Minibinder swaps against a Miscanthus disease resistance domain

The target was the disease resistance N-terminal domain-containing protein of Miscanthus lutarioriparius.

Target sequence: MAEAVLLALTKIGSVLADETAKKMLSKLSEKVNNLKDLNDKIELIRMQLTAMNNVIRKIGTVYLTDEVVKGWIGEVRKVAYHVEDVMDKYSYHTLQMEEEWFLKKYFVKASHYVLVFSQIAEVVIKIEKEIKKVIEIKDLWFQPS

Starting binder: DNSYWGHFSPDTIRQVRAYFQEVRRRLERMAASSSPKIREDGKEGLEELQAIMDKFASLVRNQ

Computed backbone of the complex, before any changes:
């Protein structure tokens, strides 16, 4: 059950380790505001998924017998799959962008990457909002007292 | 899921369009160059940019 979260965290780690891609994206971010925060939001998602993984580890086998806990883990898995999907697209396009960076037609290629990474950034914003909802569901369902 | 991937905020739409128009203006200057190589690159770039702009317009229309 935690495999989806762990795979998402591994892919985030690979994305955040690519300093060349970050530098290239920072040059593009001068033109489009949602790109300015993209890597910071990815780091926040990493921290939040790590916390969710720690909660899943503490729950242990309770999710097998508790429908509220099982439902919550289902929502975490859905978010983790969306994170994997957007990180895969990020990595695919950063690989292509790094190969094309020194080509004569930089401005046209940059326009393509502005489109693609703007789309990625909007998905990252949506994931951030969904994580907040998952956290709120946990707080409502798992109220300690 | 197309609903998950297809949403641009109004500010993002405006800024991406403005960026494309700036690139278009630069490519138009290249296409008017007296250098045959720069002129050819500019004309090819305008065709490629138009394809990118058409894709963006389609994504915006379908959201």
């Amino acid at each position: 059950m935690a495999e989806a979260v762990l795979l998402a965290l591994t892919k985030i780690g690979s994305v955040l380790a690519d300093e060349t891609a970050k530098k290239m994206l920072s040059k593009l971010s001068e033109k489009v505001n949602n790109l300015k925060d993209l890597n910071d939001k990815i780091e926040l998602i990493r921290m939040q998924l790590t916390a969710m993984n720690n909660v899943i580890r503490k729950i242990g086998t309770v999710y097998l017998t508790d429908e509220v806990v099982k439902g919550w883990i289902g929502e975490v898995r859905k978010v983790a799959y969306h994170v994997e999907d957007v990180m895969d697209k990020y990595s695919y396009h950063t690989l292509q962008m790094e190969e094309e960076w020194f080509l004569k037609k930089y401005f046209v290629k940059a326009s393509h990457y502005v489109l693609v990474f703007s789309q990625i950034a909007e998905v990252v914003i949506k994931i951030e909002k969904e994580i907040k909802k998952v956290i709120e569901i946990k707080d409502l369902w798992f109220q300690p007292s | 899921d197309n609903s998950y991937w297809g949403h641009f905020s109004p500010d993002t739409i405006r800024q991406v369009r403005a960026y494309f128009q700036e690139v278009r203006r630069r490519l138009e200057r290249m296409a008017a160059s007296s250098s045959p190589k720069i002129r050819e690159d500019g004309k090819e770039g305008l065709e490629e940019l138009q394809a990118i702009m058409d894709k963006f317009a389609s994504l915006v229309r379908n959201q």

Nothing was measured in the lab: every structure and outcome here was computed.

1. Phe20Leu left predicted binding essentially unchanged. The swap replaced an aromatic ring in the binder's first helix with a smaller aliphatic side chain. Neither version could be placed reliably on the target, so there were no contacts to compare, and the starting sequence remained the working design.

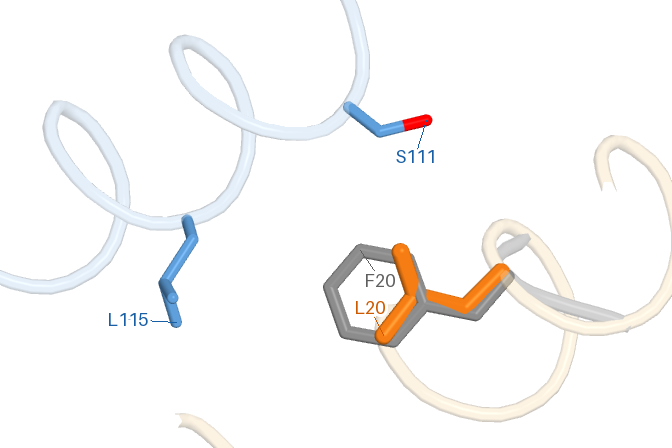
Phe20Leu near target Ser111 and Leu115, with the old side chain in gray, the new one in orange and target residues in blue. Dashes in these pictures mark polar contacts in a single prediction; the text follows the consensus of the predictions, so the two can differ.

2. Thr12Tyr was inferior by the score and was dropped. It put a large ring in place of a small polar side chain in the first helix. The binding position was uncertain both before and after, so contacts could not explain the loss.

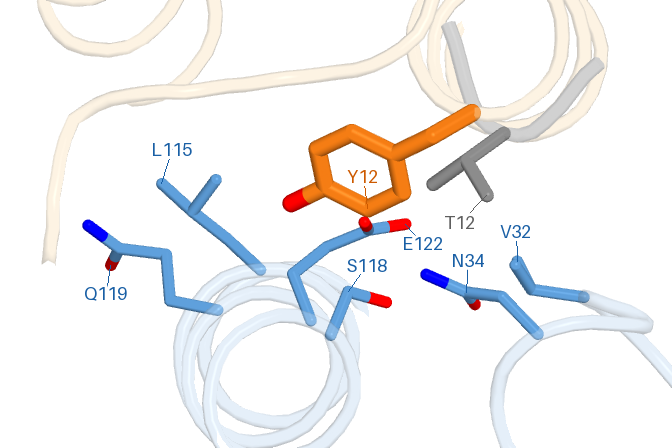
Thr12Tyr with target Val32, Asn34, Leu115, Ser118, Gln119 and Glu122.

3. His7Asn made no real difference to predicted binding. Exchanging one polar side chain for another in the binder's N-terminal loop still left it without a well-defined place on the target. The swap was not kept.

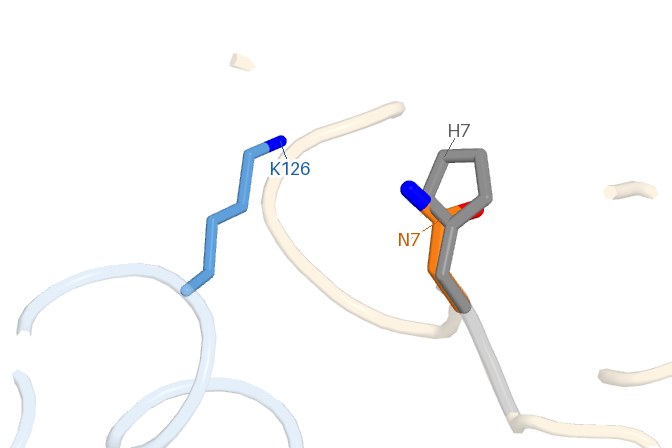
His7Asn beside target Lys126.

4. Tyr19His gave a large predicted gain. The binder now had a credible pose, in which His19, in the first helix, lay against target Lys31, Ser111 and Val114 and hydrogen bonded to Ser111. A smaller polar side chain probably suited this partly polar patch better than tyrosine, although there was no dependable tyrosine pose to compare. This mutant became the working design.

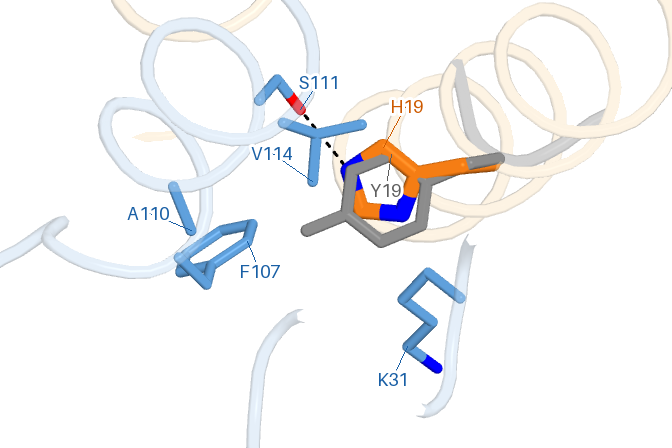
Tyr19His with target Lys31, Phe107, Ala110, Ser111 and Val114.

5. His7Gln + Gln15Met + Leu27Met + Lys37Glu reduced predicted binding and was discarded. Gln7 gained a hydrogen bond to target Lys126, and the charge reversal at position 37 removed a positive charge from beside target Lys104. However, Met15 could not reproduce the hydrogen bond from Gln15 to the target's Asn33 backbone, and Met27 kept target Val108 but lost Phe107. Binder Val23 and Met30 also left Phe107, and binder Thr12 lost its bond to target Asn34. These losses may have outweighed the gains, but no single swap could be blamed.

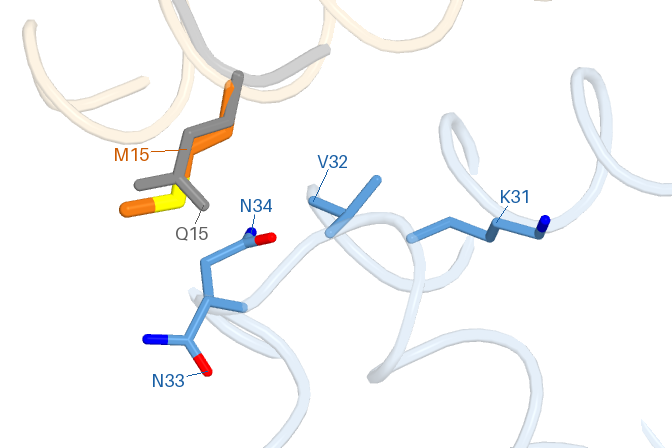
Gln15Met with target Lys31, Val32, Asn33 and Asn34.

6. His19Thr + Val23Thr + Arg26Lys + Asp41Glu was far superior by the score. Thr19 stayed against target Lys31 and Val114 but gave up the hydrogen bond to Ser111. One helical turn along, Thr23 supplied that bond while keeping valine's contact with target Phe107. Threonine has nearly the shape of valine plus a hydroxyl, which plausibly let it serve both neighbors.

Lys26 rested on target Phe107 as arginine had, while Glu41 lacked the salt bridge that Asp41 had made to target Lys104. Elsewhere, binder Glu22 paired with target Lys31, and binder Glu48 switched from target Lys105 to Lys109 and met Val108. Credit could not be divided among the swaps, and all four entered the working design.

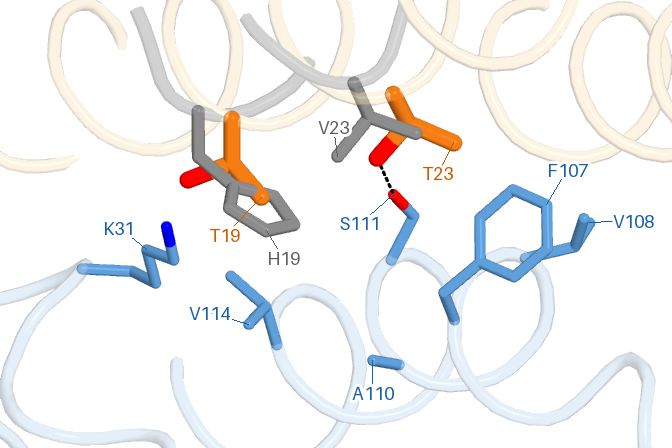
His19Thr and Val23Thr with target Lys31, Phe107, Val108, Ala110, Ser111 and Val114.

7. Ile38Asp was predicted to stabilize the complex and was carried forward. Neither side chain at this position in the second helix made a lasting contact with the target, so direct contacts did not explain the gain. Aspartate may have favored the start of the helix, or complemented the target's lysines from a distance. In the resulting working design, binder Glu41 formed a salt bridge with target Lys104.

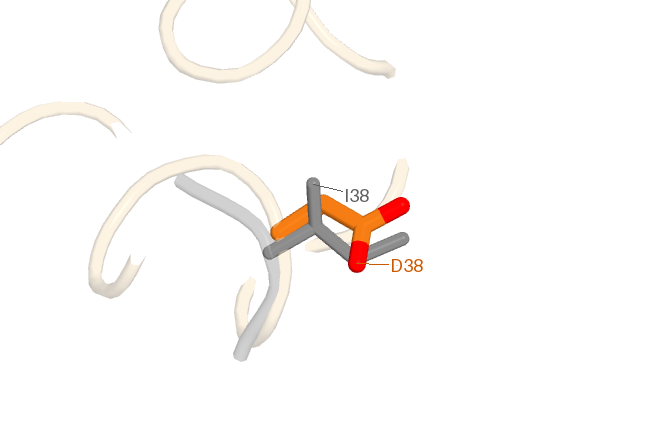
Ile38Asp, with no target residue close enough to be drawn.

8. Thr12Tyr, made this time on the current working design, caused a large predicted loss. Thr12 had hydrogen bonded to both Asn34 and Glu122 of the target, and with tyrosine the binder could no longer be positioned with confidence. The ring was probably too bulky for a site where a short hydroxyl side chain linked two target helices, which would also fit the loss in mutant 2. Threonine stayed.

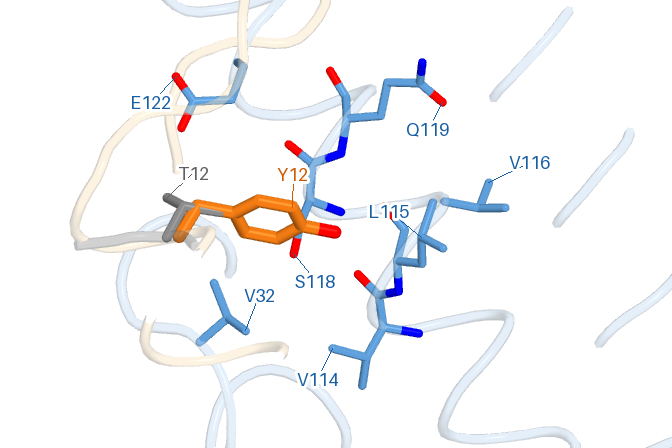
Thr12Tyr laid onto the earlier design's pose, with target Val32, Val114, Leu115, Val116, Ser118, Gln119 and Glu122.

9. Tyr4Phe was about level with the working design by the score. Removing the hydroxyl from this loop residue cost hydrogen bonds to target His82 and Glu130. The ring still nestled among target His82, Val123, Lys126, Ile127 and Glu130, and the backbone at position 4 gained a hydrogen bond to Lys126. This suggested that the ring mattered more than its hydroxyl. Tyrosine was retained.

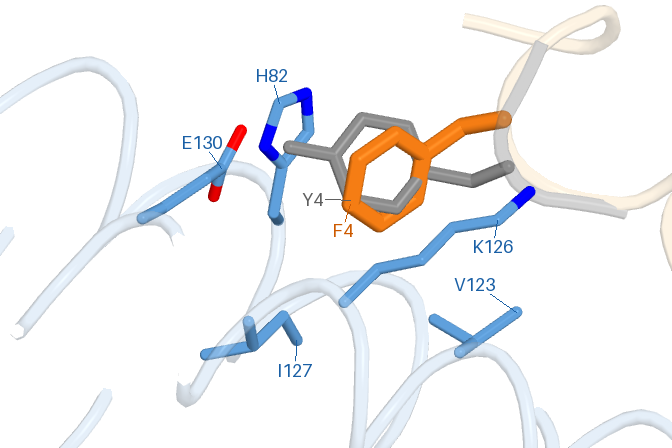
Tyr4Phe among target His82, Val123, Lys126, Ile127 and Glu130.

10. With Met30Leu, predicted binding was effectively unchanged. Methionine, late in the first helix, had leaned on target Phe107, whereas the shorter leucine only grazed it. Binder Thr23, Lys26 and Leu27 also covered that ring, which may have made this contact dispensable. The swap was not adopted.

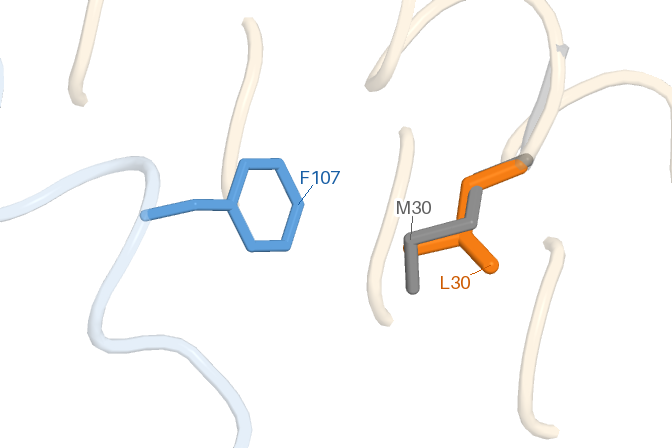
Met30Leu beside target Phe107.

11. Gln15Thr was predicted to destabilize the complex. Glutamine had reached from the first helix across target Val32 and Asn33 and hydrogen bonded to the Asn33 backbone. Threonine kept only the Val32 contact, probably because it was too short to make the bond. The binder also lost the links from its Thr12, Thr19 and Phe20 to target Asn34, Lys31 and Leu115, respectively. A few new contacts from the N-terminal loop evidently did not compensate, and the mutant was set aside.

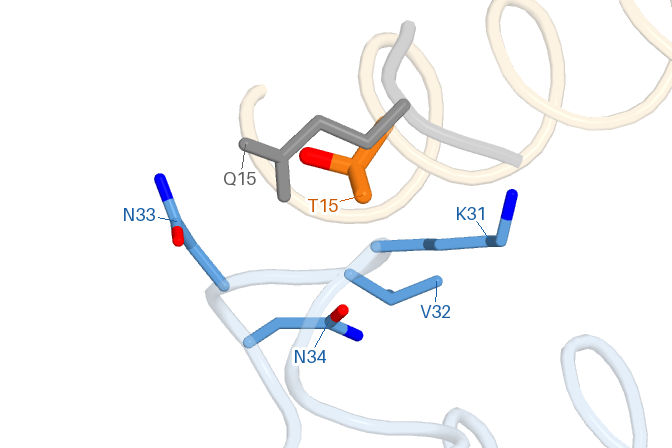
Gln15Thr with target Lys31, Val32, Asn33 and Asn34.

12. Gln15Arg gave a predicted loss and was not kept. Arginine had ample length and could donate hydrogen bonds, yet it too touched only target Val32. Binder Phe8 shifted from target Ser118 to Leu115, and binder Phe20 lost Leu115. Methionine, threonine and arginine had all missed the target's Asn33 backbone bond, suggesting that the site needed glutamine's particular combination of reach and a neutral amide.

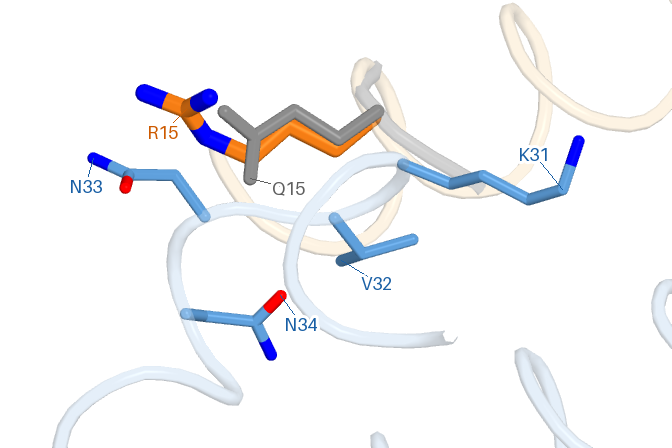
Gln15Arg with target Lys31, Val32, Asn33 and Asn34.

13. Leu49Pro sharply reduced predicted binding, so leucine stayed. It had only brushed target Val108 and Ser111, and losing so little contact seemed unlikely to explain the drop. Proline lacks a backbone NH and probably distorted the middle of the second helix. Consistent with a wider disturbance, distant hydrogen bonds disappeared, from binder Ser9 to target Glu122 and from binder Thr12 to target Asn34. Binder Lys26 also ended up near the like charge of target Lys31.

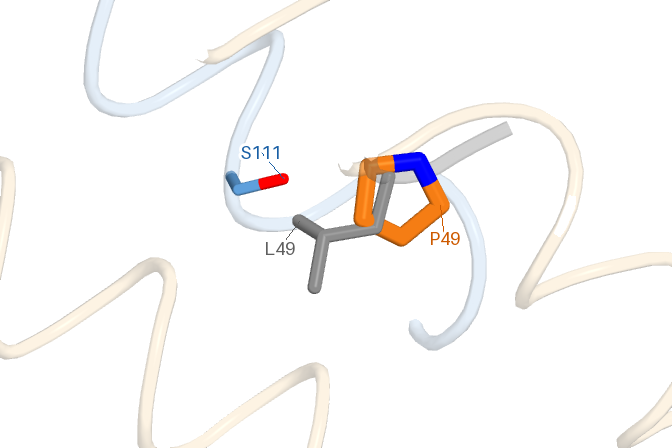
Leu49Pro beside target Ser111.

14. Leu27Val + Glu41Asp + Phe56Ala + Leu59Val was inferior by the score. Each swap shortened a side chain. Val27 kept target Phe107 but lost Val108, and Asp41 lay against target Lys105 instead of forming a salt bridge with Lys104. Ala56 still touched target Leu115, though with far less side chain to offer, while Val59 lost leucine's faint contact with it. Binder Phe20 came off Leu115 as well. Thinner hydrophobic packing was a plausible cause, but the swaps were not tested separately, and none was kept.

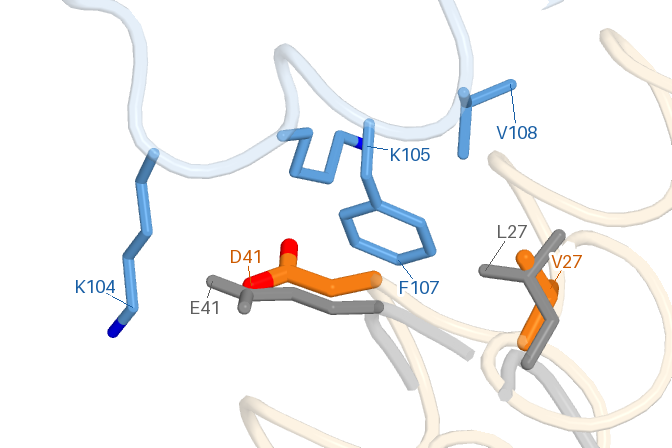
Leu27Val and Glu41Asp with target Lys104, Lys105, Phe107 and Val108.

15. His7Phe brought neither a clear predicted gain nor a loss. Phenylalanine made fuller contact with target Glu122 than histidine had, but a nonpolar ring against an acidic side chain probably offered little. Together with mutant 3, made before the pose was defined, this suggested a tolerant loop position. The working design kept histidine.

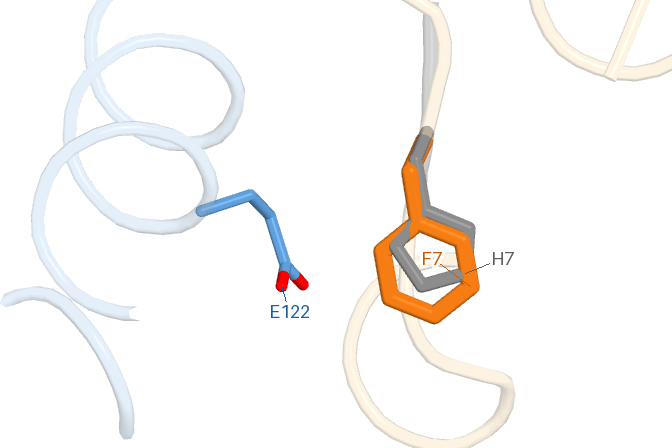
His7Phe beside target Glu122.

16. Tyr4Glu reduced predicted binding and was not adopted. Of the tyrosine's contacts with target His82, Val123, Lys126, Ile127 and Glu130, only a glancing one with Lys126 survived. Neighboring binder Trp5 also lost its hydrogen bond to target Asp85, its contact with Val86 and its backbone bond to Gln119. Since phenylalanine had been tolerated, the likely problem was replacing the ring with a charged group in a partly hydrophobic site that already held an acid, target Glu130.

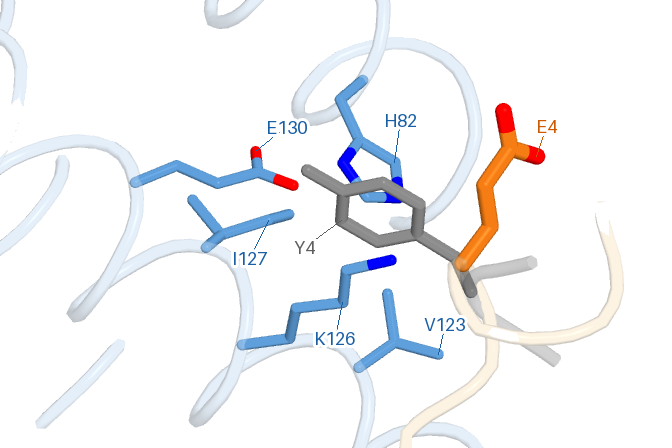
Tyr4Glu with target His82, Val123, Lys126, Ile127 and Glu130.

The best design overall was mutant 7, which differed from the start by Tyr19Thr + Val23Thr + Arg26Lys + Ile38Asp + Asp41Glu. It was far superior to the start by the score and had a confidently predicted interface.

Final binder: DNSYWGHFSPDTIRQVRATFQETRRKLERMAASSSPKDREEGKEGLEELQAIMDKFASLVRNQ

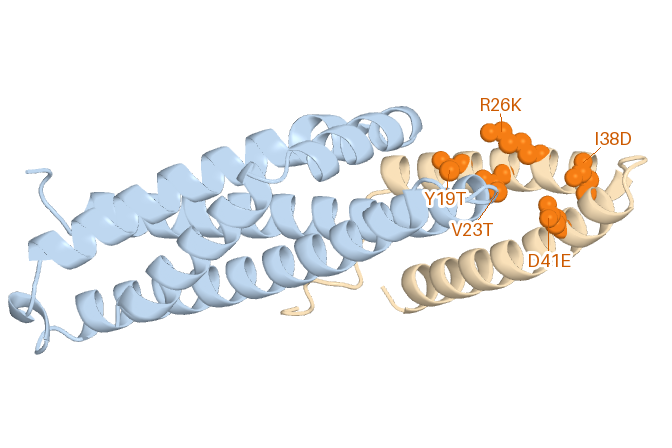
The whole final complex, with the target in pale blue, the binder in pale orange and side chains that differ from the start as orange spheres.

For this target, the predictions favored an aromatic anchor in the binder's N-terminal loop. Position 4 took tyrosine or phenylalanine against target His82, Val123 and Ile127. Beside it, binder Trp5, which was never swapped, lay against target Val86, Ile120 and Val123 and hydrogen bonded to Asp85.

Along the first helix, they favored polar side chains of the right length: Thr12 between target Asn34 and Glu122, Gln15 at the target's Asn33 backbone, and something smaller than tyrosine at position 19. Both large gains came with a hydrogen bond to target Ser111, first from binder His19 and then from Thr23.

The preferred model also covered target Phe107, Val108 and Leu115 with hydrophobic side chains, including binder Phe20, Leu27 and Phe56. Binder glutamates 22, 41, 44 and 48 paired with target lysines 31, 104, 105 and 109, respectively, although no swap isolated these pairs. Aspartate was favored over isoleucine at binder position 38 without any steady contact, while positions 7 and 30 tolerated the single swaps tried.

The predictions argued against a bulky ring at binder position 12, an acid at 4, threonine or arginine at 15, proline within the second helix, and shortening several interface side chains at once.